Student: The target is a bacterial tetratricopeptide repeat protein with this sequence: DDALNCFYKSLEIDEHFKTYHRVYQILKVQEKQNESFTALQKAFQLNMRNDKVASDYAEMLIALNRYNEANEILLSILERNPTYRYANELIALLNAHNNQQTD

The starting nanobody, numbered sequentially along its chain, is: QLQLVESGGGLVQPGGSLRLSCEASGFTKRNNLYAWYRQAPGKQRELVAFINDRSRINLADSVKGRFTISRDNAKNTVYLQMNSLRPEDTAIYYCAKNNPEWGDNGDLYWGKGTPVTVSS

A model of the two together, with the target as the first chain:
């Protein structure tokens, strides 16, 4: 019973972050920016180690000029998966913004 | 030789529109990331917009609703449509692009820039 309850809680948590991520995607297509950001932020809070959710959140932070927060997230993605293409793309954009000598 | 050539800049009155173009030559045809940056006198360069191969588009909050970014893969060209221009949009606009090798996105390559002045 305890093991089963832990299993259901794990499934519920995983399902919840995927649900919020899908809600974000739908709201983004509908151009409901504030609501889509809230849903994406919730998805990230529920599973900070899902690379697709994390990169989507970092992208939105970049659009809001919250570069330091985005950079921390992107570096964490790349530590787990150094070849994650979108995170590498986003970090290249942030490096060009922060350090003109790398041009 | 890798080359990015921006065009379409100029002088425009507040509320006006300009369309910037950036033609890329010599780059690989996969994993393309294009970006527009701008630099006003005495300020750091800032990211304005980007678009990648998977239709991911991002616009800085300061230009959202006024600017759009698009690409034409057949012409190796990216566009920045700038509407409702304001004096604070005055800057040199630079096109930037990756050139992926193997699985690596690599560093960004830069055009020479096209000046945009928004003034009464």
């Amino acid at each position: 019973d305890d093991a089963l309850n832990c299993f259901y809680k794990s499934l519920e948590i995983d399902e919840h972050f995927k649900t919020y991520h899908r809600v974000y995607q739908i709201l983004k297509v509908q151009e409901k920016q504030n609501e889509s950001f809230t849903a994406l932020q919730k998805a990230f809070q529920l599973n900070m180690r899902n690379d697709k959710v994390a990169s989507d959140y970092a992208e939105m932070l970049i659009a809001l000029n919250r570069y330091n927060e985005a950079n921390e997230i992107l570096l964490s993605i790349l530590e787990r998966n150094p070849t994650y293409r979108y995170a590498n793309e986003l970090i290249a954009l942030l490096n060009a913004h922060n350090n003109q000598q790398t041009d | 030789q890798l080359q990015l050539v921006e065009s379409g800049g100029g002088l425009v009155q507040p509320g006006g529109s300009l369309r910037l173009s950036c033609e890329a030559s010599g780059f690989t045809k996969r994993n393309n990331l294009y970006a527009w940056y701008r630099q006003a006198p005495g300020k750091q360069r800032e990211l304005v917009a980007f678009i990648n191969d998977r239709s991911r588009i991002n616009l800085a909050d300061s230009v959202k609703g006024r600017f759009t970014i698009s690409r034409d893969n057949a012409k190796n060209t990216v566009y920045l449509q700038m509407n409702s221009l304001r004096p604070e949009d005055t800057a040199i606009y630079y096109c930037a692009k990756n050139n992926p090798e193997w699985g690596d996105n690599g560093d960004l390559y830069w055009g020479k820039g096209t000046p945009v002045t928004v003034s009464s």

Tutor: Every structure and binding outcome here is predicted rather than measured.

Student: What do the binder mutations L33I and L59W do together?

Tutor: Predicted binding is much weaker. In the starting design, our template, CDR1 residue L33 rests against target E89 and L93, while CDR2 residue L59 only grazes target A63. The variant has no reliable placement on the target, and neither mutation can be blamed separately.

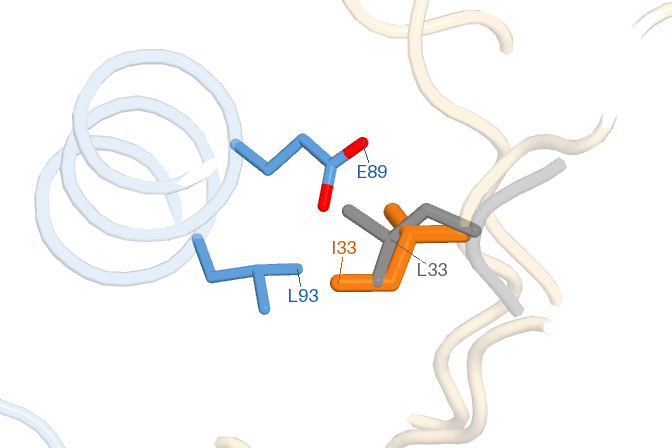
L33I beside target E89 and L93, with the old side chain gray, the new one orange and target residues blue. Here and below, any dashes link polar atoms that lie close in one sampled model; the text counts only contacts that most of the models share.

Student: How does R56H fare, in CDR2?

Tutor: It is computed to be unfavorable. The arginine forms salt bridges with target D56 and E59 and leans on Y86, though it lies near the target's positive K28 and K52. Histidine hydrogen-bonds to E59 and Y86, but it is shorter and mostly neutral, and the lost salt bridges probably outweigh those bonds.

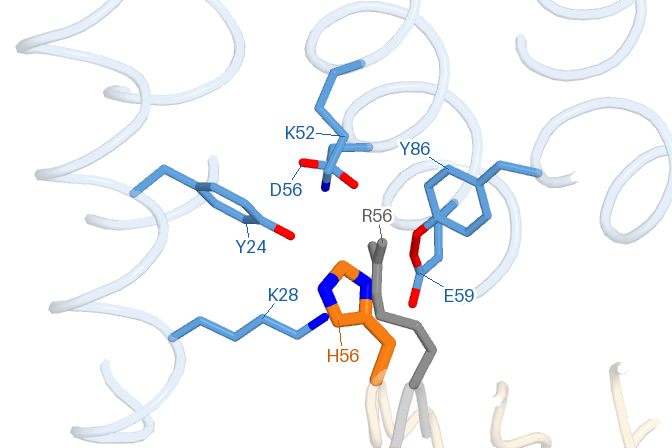
R56H among target Y24, K28, K52, D56, E59 and Y86.

Student: What about R54L with D104I?

Tutor: That is a predicted gain, and the variant becomes the template. In CDR2, R54 puts a positive charge near target R85, whereas leucine packs against that residue. In CDR3, D104 has no steady partner, whereas isoleucine reaches target T83 and N88. Relieved repulsion, added packing or both could be responsible.

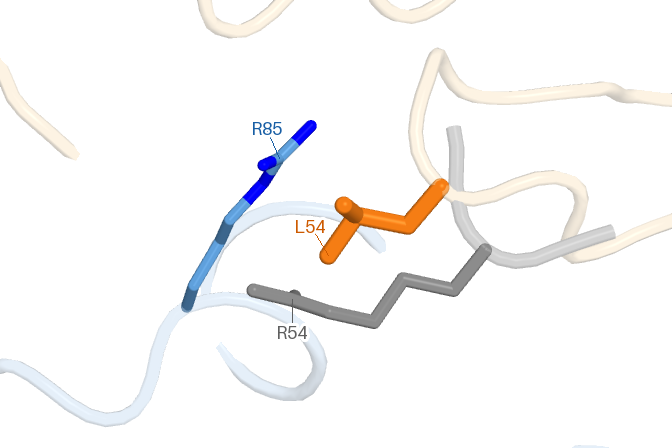
R54L next to target R85.

Student: And F50Y with R56W?

Tutor: The pair is expected to reduce affinity sharply, and no dependable complex emerges. Binder F50, in CDR2, sits against target Y86, L90 and L93. Tyrosine would bring a hydroxyl to this largely nonpolar patch, and tryptophan cannot keep arginine's salt bridges, so either could be at fault.

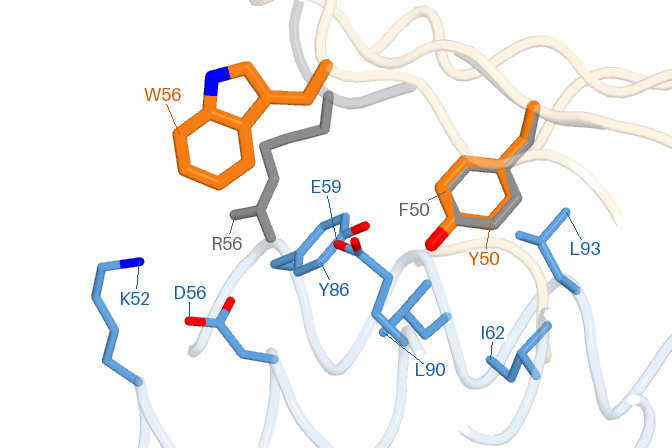
F50Y and R56W with target D56, E59, Y86, L90 and L93.

Student: What happens with N58Y and L59Y?

Tutor: They bring a large predicted loss. Binder N58 lies against target E59 and hydrogen-bonds to its backbone. Two aromatic rings may crowd this stretch of CDR2, but the variant's position is too uncertain to tell.

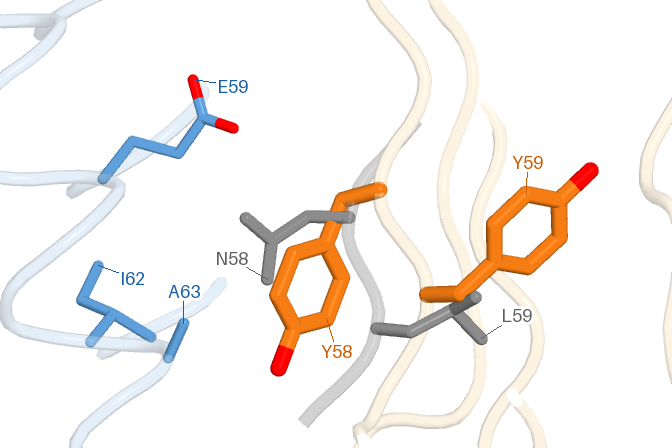
N58Y and L59Y near target E59, I62 and A63.

Student: How about R56S with G106M?

Tutor: This is predicted to be strongly deleterious, with no convincing binding mode. Serine cannot form salt bridges with target D56 and E59, and methionine adds bulk where a CDR3 glycine just brushes target A92. R56H makes the lost charge a suspect, without clearing G106M.

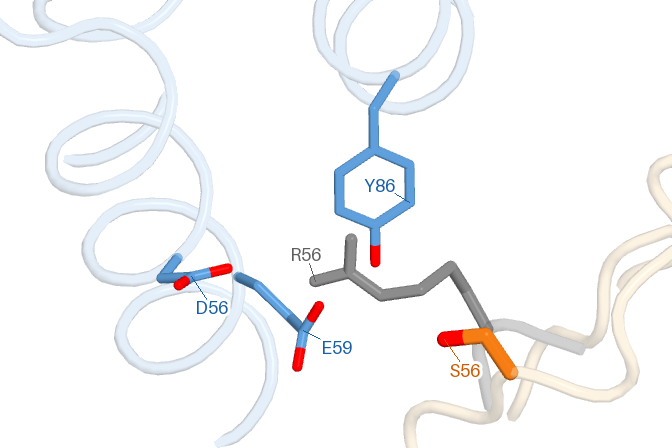
R56S with target D56, E59 and Y86.

Student: What comes of N31D with I104D?

Tutor: Predicted binding is far weaker. Binder position 31, in CDR1, skims target R85 either way. Aspartate at 104 keeps contact with target N88 but loses T83. That lost packing or the two added negative charges may matter, and a few new contacts elsewhere do not compensate.

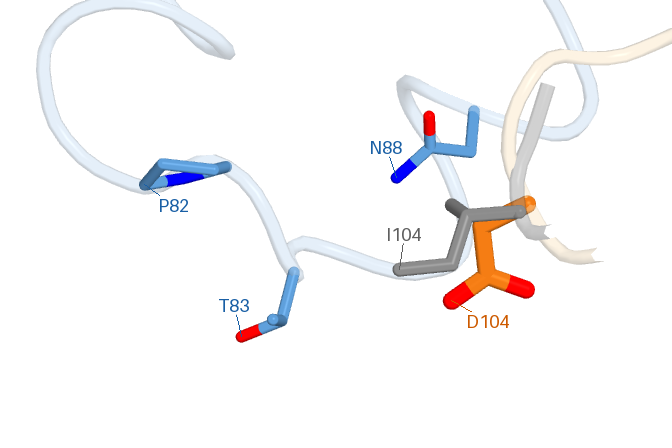
I104D near target P82, T83 and N88.

Student: What does I57F do?

Tutor: It is expected to enhance affinity and joins the template. This CDR2 isoleucine has no steady target contact, and phenylalanine only grazes target E59, so direct packing explains little. The effect may be indirect: binder F50 now touches E59, and binder N58 shifts its hydrogen bond from that residue's backbone to its side chain.

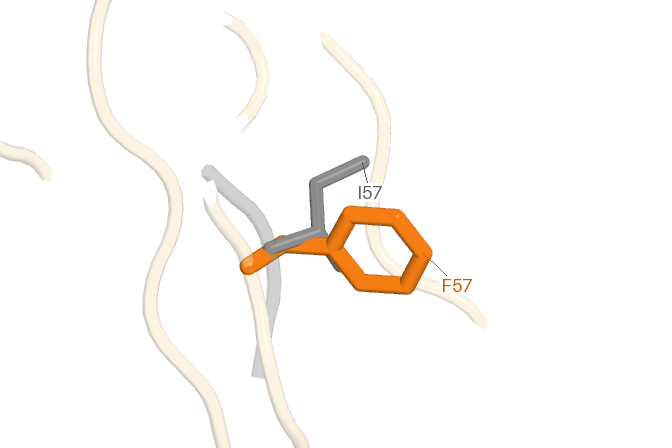
I57F, with no target residue close enough to be drawn.

Student: And I104E by itself?

Tutor: It is computed to be highly unfavorable. Isoleucine lies against target T83 and N88, while the glutamate variant cannot be placed with confidence. This lone mutation suggests that negative charge suits the spot poorly, in keeping with the aspartate variants.

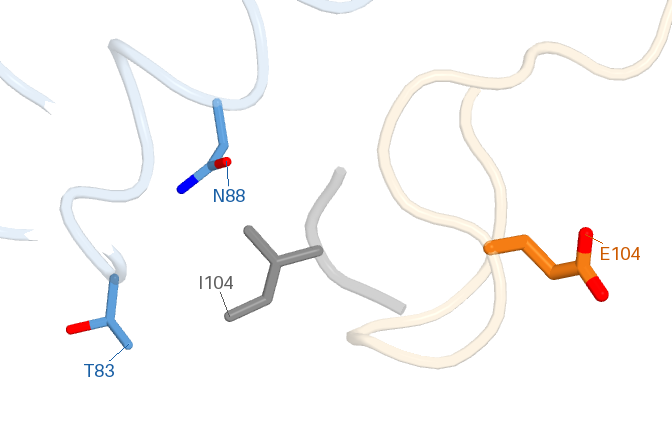
I104E beside target T83 and N88.

Student: What about I104M?

Tutor: That is predicted to be about neutral, so the template keeps isoleucine. Methionine retains the contact with target N88 but not T83. Nonpolar character therefore seems more important here than touching T83.

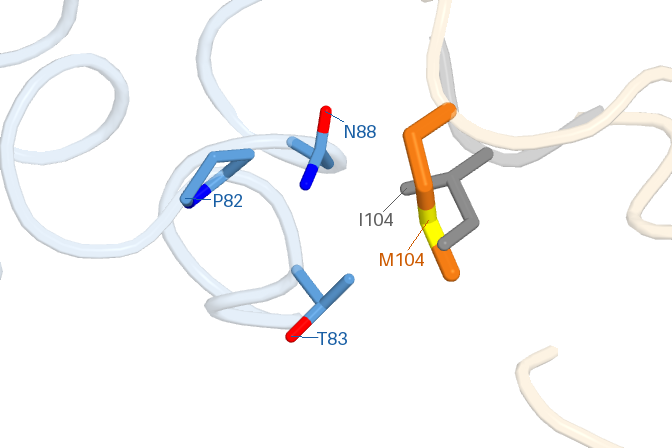
I104M with target P82, T83 and N88.

Student: How does F50M compare?

Tutor: The predicted loss is large. The phenylalanine ring spans target E59, Y86, L90 and L93, and with methionine no trustworthy complex appears. A flexible chain, although hydrophobic, probably cannot replace that broad, flat surface.

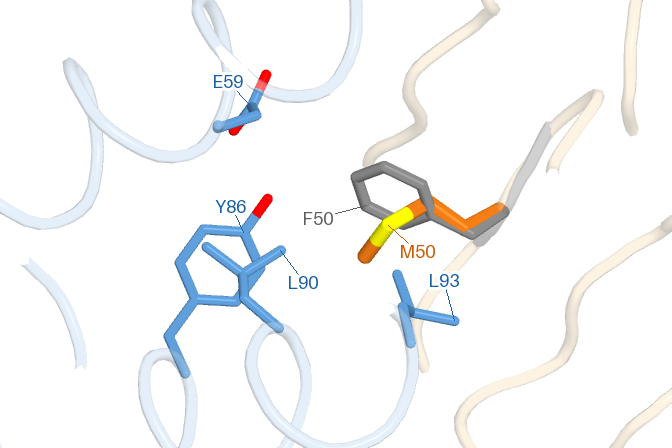
F50M among target E59, Y86, L90 and L93.

Student: What do D53Y and N105S give?

Tutor: They are expected to reduce affinity greatly. In CDR2, D53 forms a salt bridge with target R85, despite lying near the target's acidic E89. Tyrosine touches both and hydrogen-bonds to R85, but gives up the charge pair. In CDR3, N105 brushes target N88, I91 and N95, whereas serine settles against N88. Binder L54 and I104 also lose their packing on target R85 and N88, respectively, so either mutation may be disturbing its neighbor.

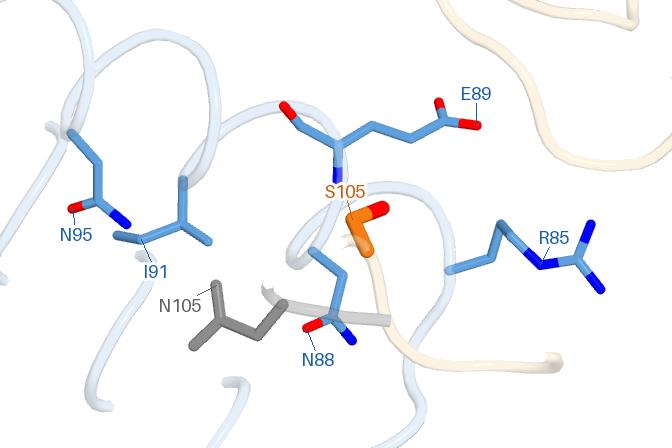
N105S with target R85, N88, E89, I91 and N95.

Student: And F50L?

Tutor: Predicted binding is much weaker, and the variant finds no reliable placement. Leucine is smaller than the ring that covers target Y86, L90 and L93. Together with F50M, this suggests that hydrophobicity alone is insufficient.

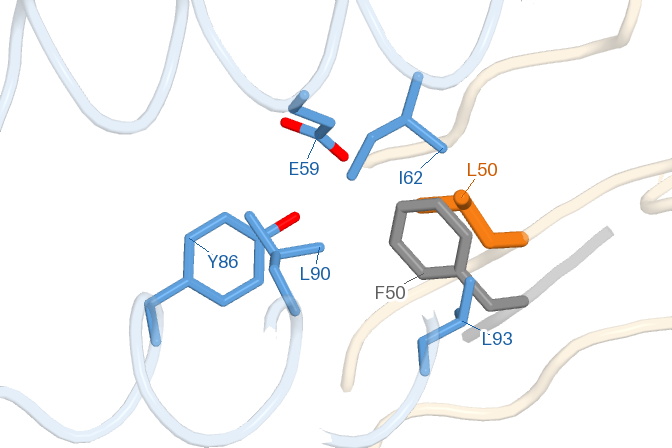
F50L near target E59, I62, Y86, L90 and L93.

Student: What happens with N98P, in CDR3?

Tutor: It is predicted to be strongly beneficial and enters the template. Asparagine has no steady partner, while proline packs against target E89 and A92 and may also stiffen the loop. The binder shifts as well: its N32 backbone bonds to target E89 and its F50 reaches target I62, while its N31 lets go of target R85. The benefit may thus extend beyond proline's own contacts.

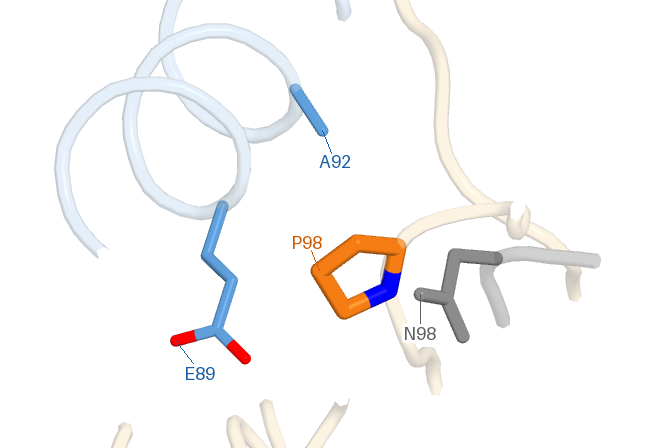
N98P beside target E89 and A92.

Student: How does A35L fare?

Tutor: It is computed to be very unfavorable. This CDR1 alanine lightly touches target L93. There may be no room for leucine, though without a dependable model of the complex that remains an inference.

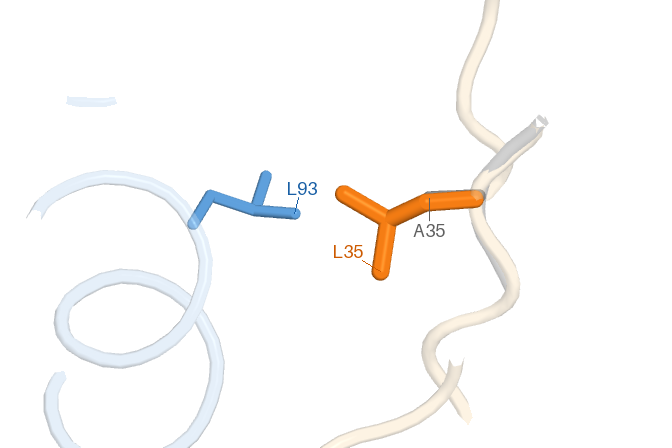
A35L next to target L93.

Student: What about N52V?

Tutor: A large predicted loss follows. This CDR2 asparagine both touches and hydrogen-bonds to target Y86, and valine keeps only the packing. Binder D53 also loses its salt bridge to target R85, and binder R56 its contacts with target Y24 and K28. The amide may help hold the loop in position.

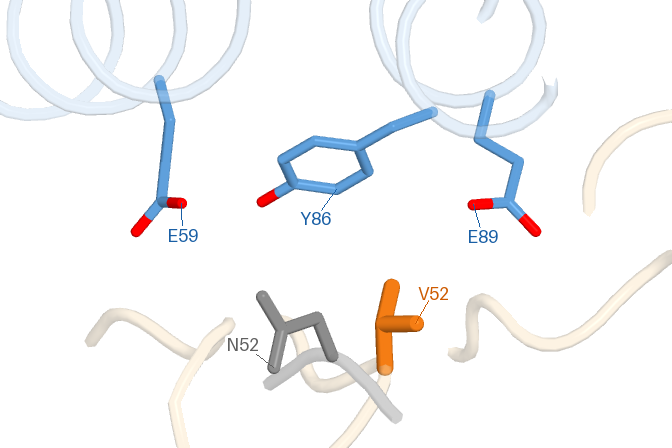
N52V with target E59, Y86 and E89.

Student: And N31T with L108F?

Tutor: Predicted binding is weaker, so the template stays. Binder N31 grazes target E89, and threonine grazes R85 as well. In CDR3, phenylalanine meets the same target residues as leucine: A92, L93 and A96. These contacts explain little, but losses elsewhere, including the salt bridge from binder D53 to target R85, may contribute.

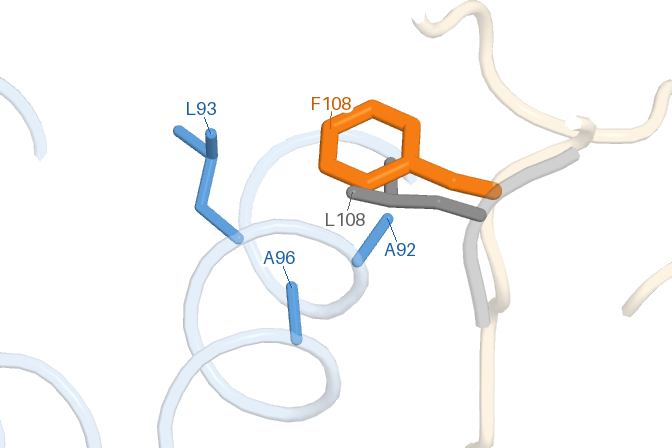
L108F against target A92, L93 and A96.

Student: Which design is best overall?

Tutor: The template carrying R54L, I57F, N98P and D104I, whose predicted binding is far stronger than the starting design's. Its sequence is: QLQLVESGGGLVQPGGSLRLSCEASGFTKRNNLYAWYRQAPGKQRELVAFINDLSRFNLADSVKGRFTISRDNAKNTVYLQMNSLRPEDTAIYYCAKPNPEWGINGDLYWGKGTPVTVSS

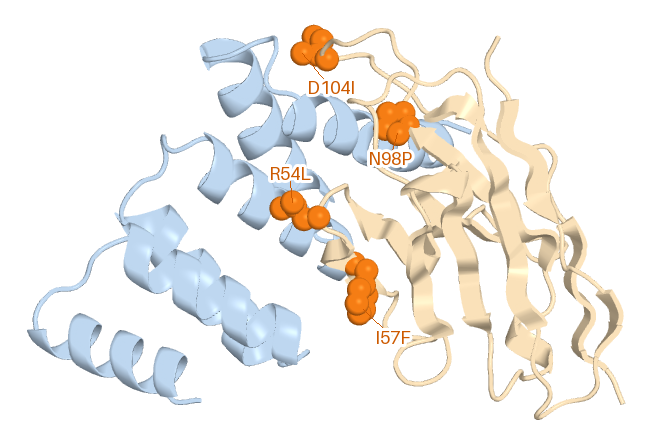
The final complex, with the target pale blue, the binder pale orange and side chains that differ from the start as orange spheres.

Student: What does this target want from a binder?

Tutor: The predictions favor nonpolar cover for target L93, supplied by binder L33, Y37, F50 and L108, with phenylalanine preferred at 50 and a small residue at 35. They also favor specific polar partners in CDR2: arginine at 56 for target D56 and E59, asparagine at 52 for target Y86, and probably aspartate at 53 for target R85.

Proline is preferred at binder position 98, against target E89 and A92, and phenylalanine at 57, for less clear reasons. Binder position 104 suits a nonpolar side chain, with isoleucine resting on target L75 in the final model. Leucine at 54 avoids a like charge near target R85, though its evidence comes from a paired mutation.

The predictions argue against acidic residues at 104, aliphatic replacements at 50, extra bulk at 35, and giving up CDR2's salt bridges or its hydrogen bond to target Y86.